# Nanobody substitutions against a SiaC family protein

The target is a bacterial SiaC family regulatory phosphoprotein domain-containing protein.

Target sequence: MESLKIEGSHGAFFVPFVDFNANSGRCELSGESYLENTSEFYDKLLEWLETYMENIKKPIYFNIKLTYFNTSSSRAILDILNLLKSYEDDGGQIRVNWYYEEDDLDMEEEIEDYIFDTDLDINKKAF

Starting nanobody, numbered sequentially along the chain: AVQLQASGGGFVQPGGSLRLSCAASGFTSERAVMGWFRQAPGKEREFVSAIRWSGDSTYYADSVKGRFTISRDNSKNTVYLQMNSLRAEDTATYYCARSDSYVLLLFKYESDIDVWGQGTQVTVSS

Backbone model:
Amino acid sequence: MESLKIEGSHGAFFVPFVDFNANSGRCELSGESYLENTSEFYDKLLEWLETYMENIKKPIYFNIKLTYFNTSSSRAILDILNLLKSYEDDGGQIRVNWYYEEDDLDMEEEIEDYIFDTDLDINKKAF
Amino acid sequence: AVQLQASGGGFVQPGGSLRLSCAASGFTSERAVMGWFRQAPGKEREFVSAIRWSGDSTYYADSVKGRFTISRDNSKNTVYLQMNSLRAEDTATYYCARSDSYVLLLFKYESDIDVWGQGTQVTVSS
């Protein structure tokens, strides 16, 4: 399978940067998420992860550094985290890091909500 | 409201085949996932197979892989489960199900399911 790379952009809409590496299992999702068609963007990420989990079956090192995301993005992010948890439940190896600004208490609280909702061990990384 | 009607169950000898149908009434989103669970007497309900309502993506439990084939006919709002090389262990009540989630691999969790059909009995015995 091929790696997935999407260049981020910041205009009328905010497209996150994506770098999912099929060889190493290192996955980055960063920037800001405010999209015209949220499902069109995140479906590519979900399908990539499903393919990796079914065919490659190696560790996933998932790094999130989203400084802003809207409500529709929040639902898609939950899907990603639930999918990662399901991989761990099936015996897969994952490590999830979520980078957030130290003074962004709202984001830290949102990350805690995701941890509670998914039962996923997310490493919070203040910067 | 979406309703699911499963049919096609019956009695069959080991090594035989059956085809289950699940007709959906009401609106089915192209982002939905549909599929099958089964429950043997005295056991918990378990995932069997799933298909994304759009595209060709399918997912199978290890115990049925290579023997069962899930398919769909969107013009009839119907999902099919072709069951070949049936074994006594396949004896169960089979339930059609739908999830609003796009994520195919999460269908295996009952918490992902928002609509359940009535069961259809499959009995495999000599």
């Amino acid at each position: 399978m091929e790696s997935l790379k999407i260049e981020g952009s910041h205009g009328a809409f905010f497209v996150p940067f994506v770098d999912f590496n099929a060889n190493s299992g290192r996955c980055e999702l960063s920037g800001e998420s405010y999209l015209e068609n949220t499902s069109e963007f995140y479906d590519k990420l979900l399908e990539w992860l499903e393919t990796y989990m079914e065919n490659i079956k190696k560790p996933i090192y998932f790094n999130i550094k989203l400084t802003y995301f809207n409500t529709s993005s929040s639902r898609a992010i939950l899907d990603i985290l639930n999918l990662l948890k399901s991989y761990e439940d099936d015996g897969g190896q994952i490590r999830v890091n979520w980078y957030y600004e130290e003074d962004d208490l709202d984001m830290e609280e949102e990350i805690e909500d995701y941890i509670f909702d998914t039962d996923l061990d997310i490493n919070k990384k203040a910067f | 409201a979406v309703q699911l009607q499963a049919s096609g169950g019956g009695f069959v000898q080991p090594g035989g085949s059956l085809r289950l149908s699940c007709a959906a009434s009401g609106f089915t989103s192209e982002r939905a996932v549909m599929g099958w669970f089964r429950q043997a007497p005295g056991k918990e309900r378990e995932f069997v197979s799933a298909i994304r309502w759009s595209g060709d993506s399918t997912y199978y439990a290890d115990s049925v892989k290579g023997r069962f084939t899930i398919s769909r006919d969107n013009s009839k709002n119907t999902v099919y489960l072709q069951m070949n090389s049936l074994r006594a262990e396949d004896t169960a009540t089979y339930y059609c199900a739908r999830s609003d989630s796009y994520v195919l691999l999460l269908f295996k969790y009952e918490s992902d399911i928002d609509v359940w059909g009535q069961g259809t009995q499959v009995t495999v015995s000599s």

All structures and changes in binding here come from computation, not experiment.

## Step 1: V103I

V103I is predicted to destabilize the complex greatly, so the starting design remains the baseline. Val103, in CDR3, nestles against target Leu46, Asp79 and Leu83, whereas the isoleucine variant cannot be placed reliably. The site may lack room for an extra carbon.

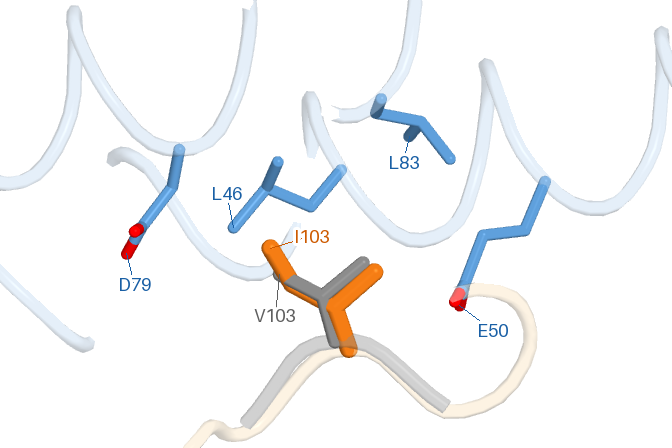
V103I, with the old side chain in gray, the new one in orange and target Leu46, Glu50, Asp79 and Leu83 in blue. Only one of the repeated predictions is pictured each time, with dashes for its possible hydrogen bonds; the description keeps to bonds found in a majority of the models.

## Step 2: L104E

A large destabilization is predicted for L104E, which is dropped. Leu104 in CDR3 hydrogen-bonds to target Glu50 through its backbone. Glutamate could in principle keep that bond, yet no dependable binding mode emerges, perhaps because the acidic side chains repel.

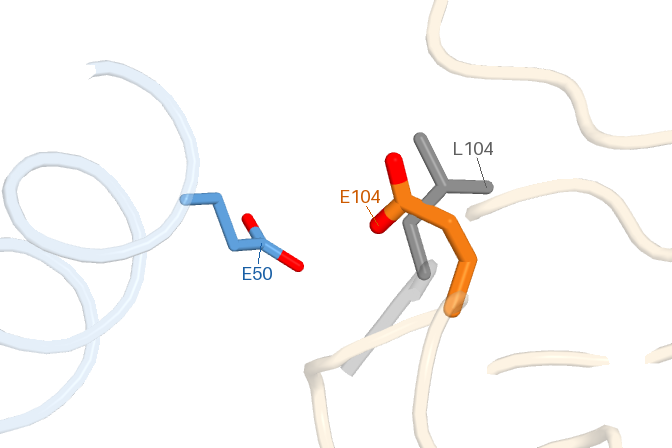
L104E beside target Glu50.

## Step 3: L105I

L105I is predicted to destabilize the complex severely and is discarded. CDR3's Leu105 makes a backbone hydrogen bond to target Glu50 and rests against Glu50, Glu54 and Leu83. With isoleucine the placement becomes uncertain, suggesting that shape matters beyond hydrophobicity.

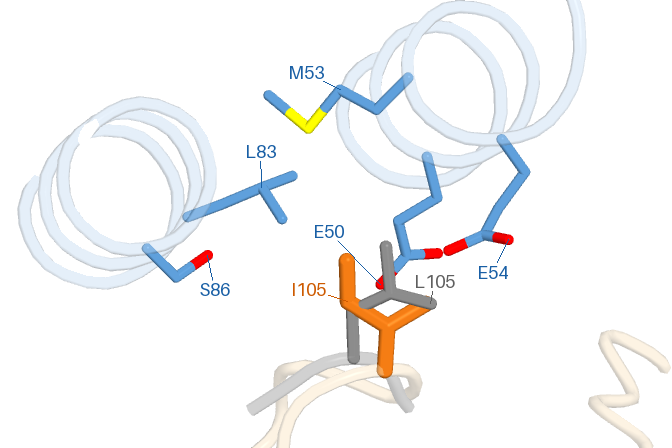
L105I among target Glu50, Met53, Glu54, Leu83 and Ser86.

## Step 4: V103K

With V103K, the complex is predicted to be far less stable, and the baseline holds. Valine's contacts with target Leu46, Asp79 and Leu83 give way to an unresolved interface. Burying a long, charged side chain between leucines probably costs more than pairing with Asp79 could repay.

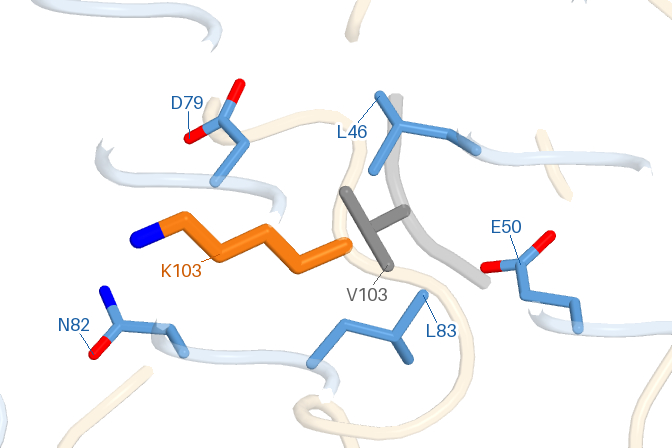
V103K near target Leu46, Glu50, Asp79, Asn82 and Leu83.

## Step 5: L106F

L106F is predicted to destabilize the complex sharply and is set aside. Leu106 in CDR3 lies against target Asn82, while the phenylalanine variant finds no convincing position. A rigid ring may be too bulky against this helix.

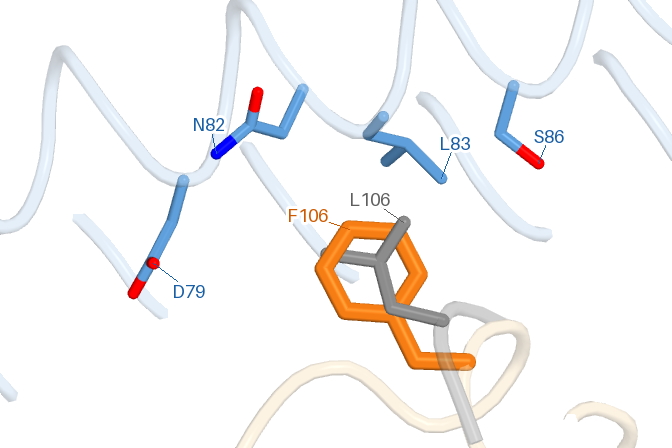
L106F with target Asp79, Asn82, Leu83 and Ser86.

## Step 6: Y109F

The prediction for Y109F is a large destabilization, leaving the baseline unchanged. Tyr109 in CDR3 leans on target Ser86, and without its hydroxyl the binding geometry is uncertain. This position may need a polar group.

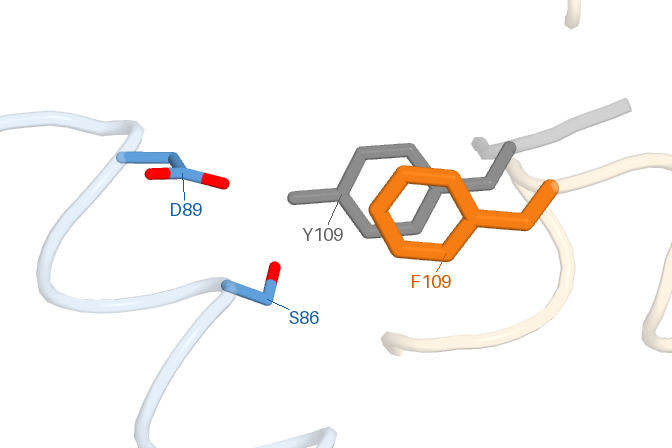
Y109F near target Ser86 and Asp89.

## Step 7: Y109H

Y109H is predicted to stabilize the complex and enters the baseline. Where tyrosine only rests against target Ser86, His109 forms a hydrogen bond with it. A smaller ring that retains polar atoms plausibly fits better beside the serine.

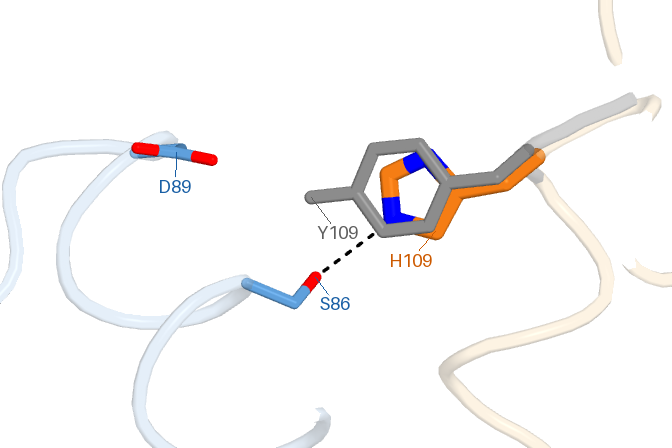
Y109H near target Ser86 and Asp89.

## Step 8: G55D/D112T

Together, G55D/D112T are predicted to stabilize the complex, and both join Y109H in the baseline. Gly55 in CDR2 has no lasting target contact, whereas Asp55 sits near target Glu47, a normally unfavorable pairing of like charges. CDR3 position 112 makes no consistent contact before or after. Elsewhere, binder Leu106 gains contact with target Leu83, which may reflect a better-seated loop. Neither substitution's own contacts explain the gain, and neither can be credited alone.

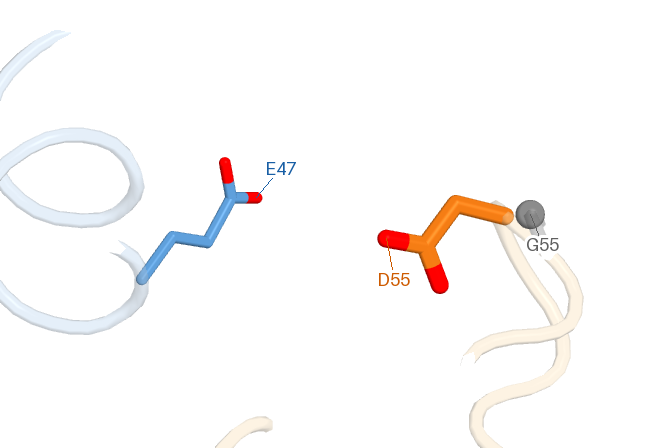
G55D beside target Glu47.

## Step 9: V103L

Against the new baseline, V103L is predicted to destabilize the complex greatly and is dropped. Val103 now touches target Leu46, Glu50, Asp79 and Leu83; leucine yields no trustworthy arrangement. As with isoleucine and lysine, the larger side chain probably crowds the site.

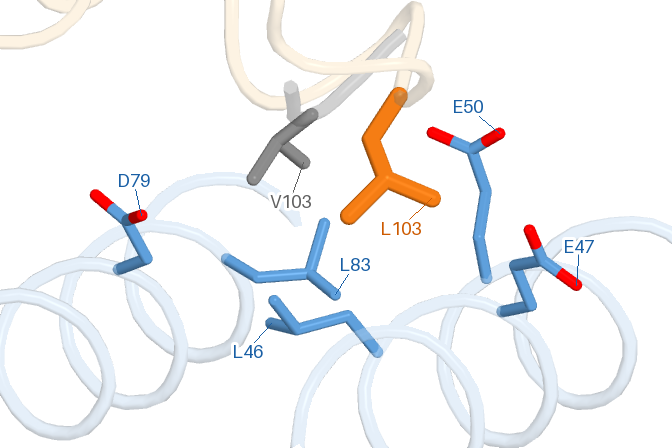
V103L among target Leu46, Glu47, Glu50, Asp79 and Leu83.

## Step 10: L105I/H109Y

L105I/H109Y brings a large predicted destabilization, so neither is kept. Ile105 preserves the backbone bond to target Glu50 and most of leucine's packing but loses target Met53, while binder Leu106 loses target Leu83. Tyr109 here touches and hydrogen-bonds to target Ser86 just as His109 does, so that bond is not unique to histidine. Looser hydrophobic packing would fit step 3, although the return to tyrosine may also contribute.

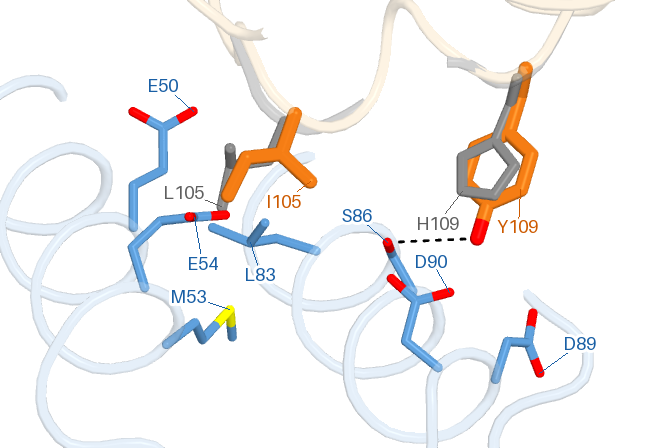
L105I/H109Y with target residues including Glu50, Met53, Leu83 and Ser86.

## Step 11: L106Y

L106Y is predicted to destabilize the complex severely, and leucine stays. Leu106 contacts target Asn82 and Leu83, but the tyrosine variant has no well-defined placement. Taken with phenylalanine, this suggests that aromatic rings fit poorly here.

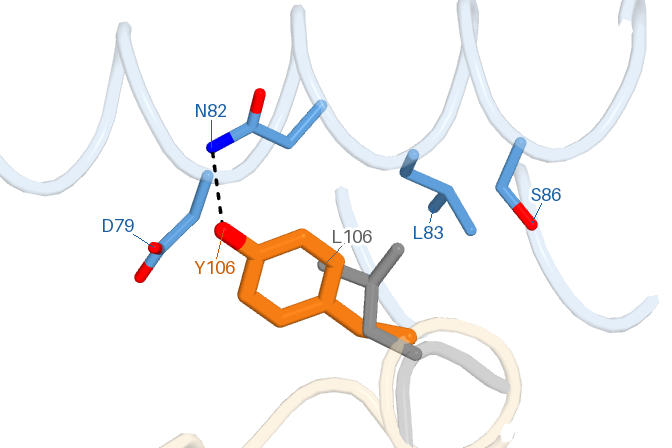
L106Y with target Asp79, Asn82, Leu83 and Ser86.

## Step 12: V103E/L106K

The pair V103E/L106K is predicted to be strongly destabilizing and is discarded. Val103 and Leu106 both help cover target Leu83; their charged replacements leave the interface unresolved. Shedding water from charges at this nonpolar patch is likely costly, though the two effects cannot be separated.

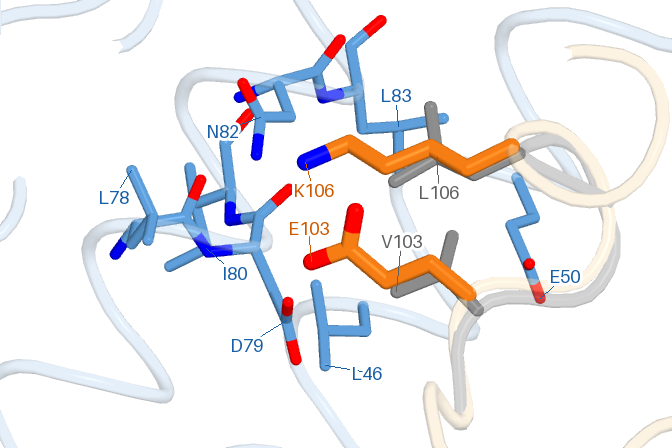
V103E/L106K laid onto the earlier design's pose, with target residues including Leu46, Asp79, Asn82 and Leu83.

## Step 13: R52Y

R52Y is predicted to destabilize the complex by a wide margin, so the baseline stands. Arg52 in CDR2 forms a salt bridge with target Glu50, and the tyrosine variant cannot be positioned with any certainty. Losing the positive charge is a likely cause.

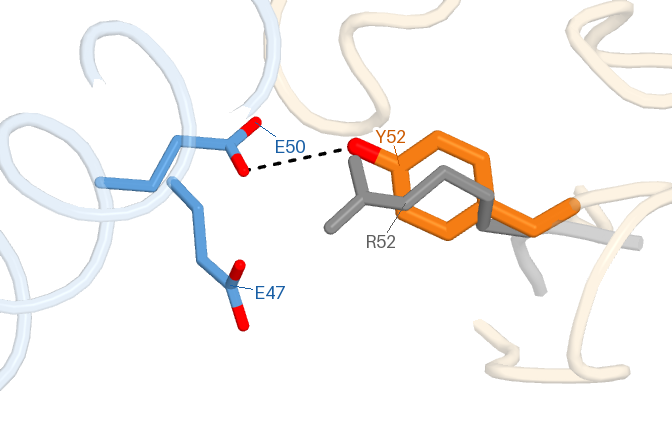
R52Y beside target Glu47 and Glu50.

## Step 14: R31K/L104Y

A much less stable complex is predicted for R31K/L104Y, which is not carried forward. Arg31 in CDR1 forms a salt bridge with target Asp43, which Lys31 only grazes. Tyr104 keeps the backbone bond to target Glu50, but the nanobody shifts: its Val103 loses target Asp79, its Leu105 loses packing against target Glu50, and its Asp55 leaves target Glu47. Lysine's shorter reach, tyrosine's bulk or both could be responsible.

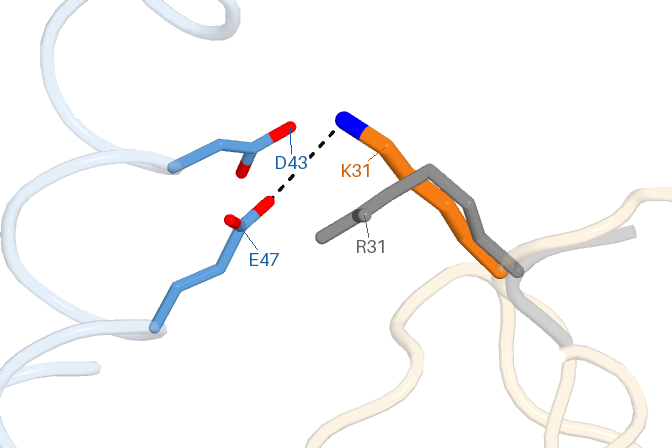
R31K near target Asp43 and Glu47, with the old binder laid onto the new pose.

## Step 15: S101M/K108E

S101M/K108E is predicted to destabilize the complex heavily, and both substitutions are dropped. In CDR3, Ser101 brushes target Arg75 and Asp79, while Lys108 forms a salt bridge with target Asp90. The variant has no reliable binding mode. Charge reversal beside Asp90 is a plausible cause, but methionine's size may also matter.

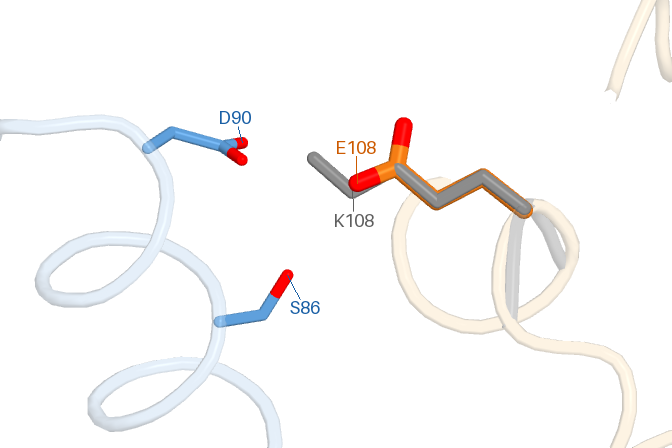
K108E near target Ser86 and Asp90, with the variant laid onto the earlier design's pose.

## Step 16: Y59R

For Y59R the predicted destabilization is large, and tyrosine is retained. Tyr59 in CDR2 lies against target Glu54, and Arg59 forms a salt bridge with it instead. That apparently favorable contact does not explain the result; the ring's packing may be worth more than the ion pair.

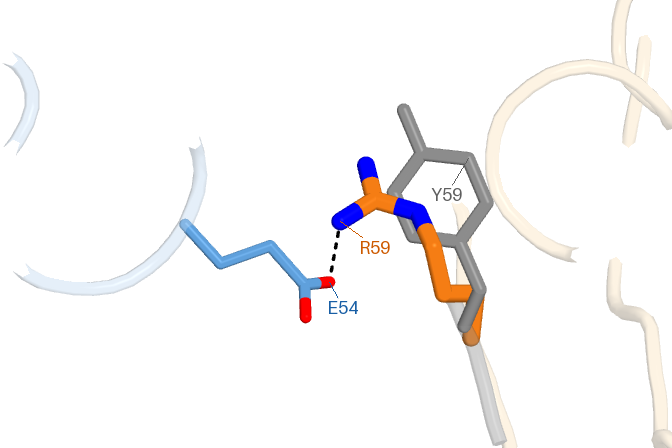
Y59R beside target Glu54.

## Step 17: R31S/L105F

R31S/L105F is predicted to destabilize the complex greatly and is rejected. In the baseline, Arg31 pairs with target Asp43 and Leu105 fits among target Glu50, Met53, Glu54 and Leu83; the variant's placement is uncertain. Serine removes the charge and phenylalanine may overfill its site, but neither effect is isolated.

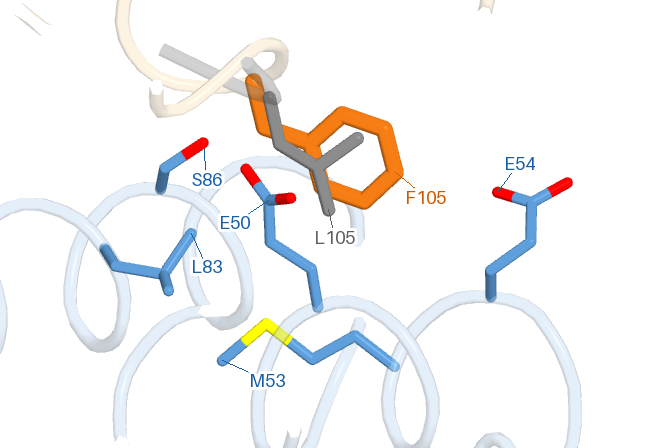
L105F among target Glu50, Met53, Glu54, Leu83 and Ser86.

## Final design: G55D/Y109H/D112T

The best design carries G55D/Y109H/D112T and is predicted to form a far more stable complex than the starting nanobody. Confidence in its modelled interface is moderate.

Final sequence: AVQLQASGGGFVQPGGSLRLSCAASGFTSERAVMGWFRQAPGKEREFVSAIRWSDDSTYYADSVKGRFTISRDNSKNTVYLQMNSLRAEDTATYYCARSDSYVLLLFKHESTIDVWGQGTQVTVSS

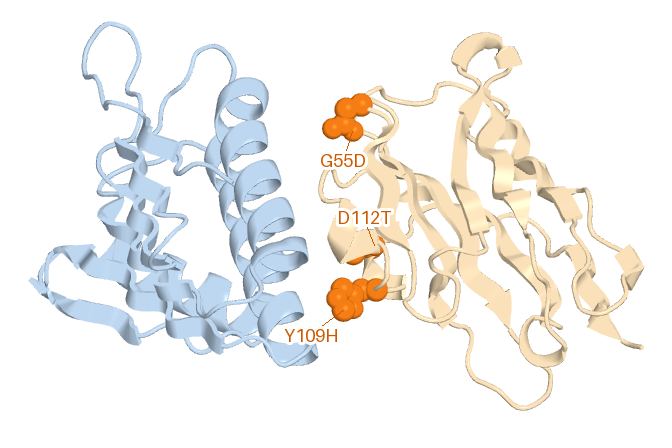
The final complex, with the target in pale blue, the binder in pale orange and the side chains that differ from the start as orange spheres.

## What this target wants

The predictions favor a closely fitted aliphatic core in CDR3. Binder Val103, Leu105 and Leu106 gather around target Leu83, and also reach Leu46, Met53 and Asn82, respectively. The backbone of binder residues 104 and 105 hydrogen-bonds to target Glu50.

Around this core, the favored design meets acidic helices with basic side chains: binder Arg31 with target Asp43, Arg52 with Glu50, and Lys108 with Asp90. Binder Tyr102, never varied, contacts target Asp43 and hydrogen-bonds to Glu47. The predictions also prefer a compact polar histidine at 109 beside target Ser86, tyrosine over arginine at 59, and Asp55 with Thr112 as a pair.

They argue against enlarging Val103, changing the branching of Leu105, putting aromatic rings at 106 or adding charge at 103 and 104. Variants that disturb the existing salt bridges also fare poorly, and a new salt bridge is no guarantee of better predicted binding.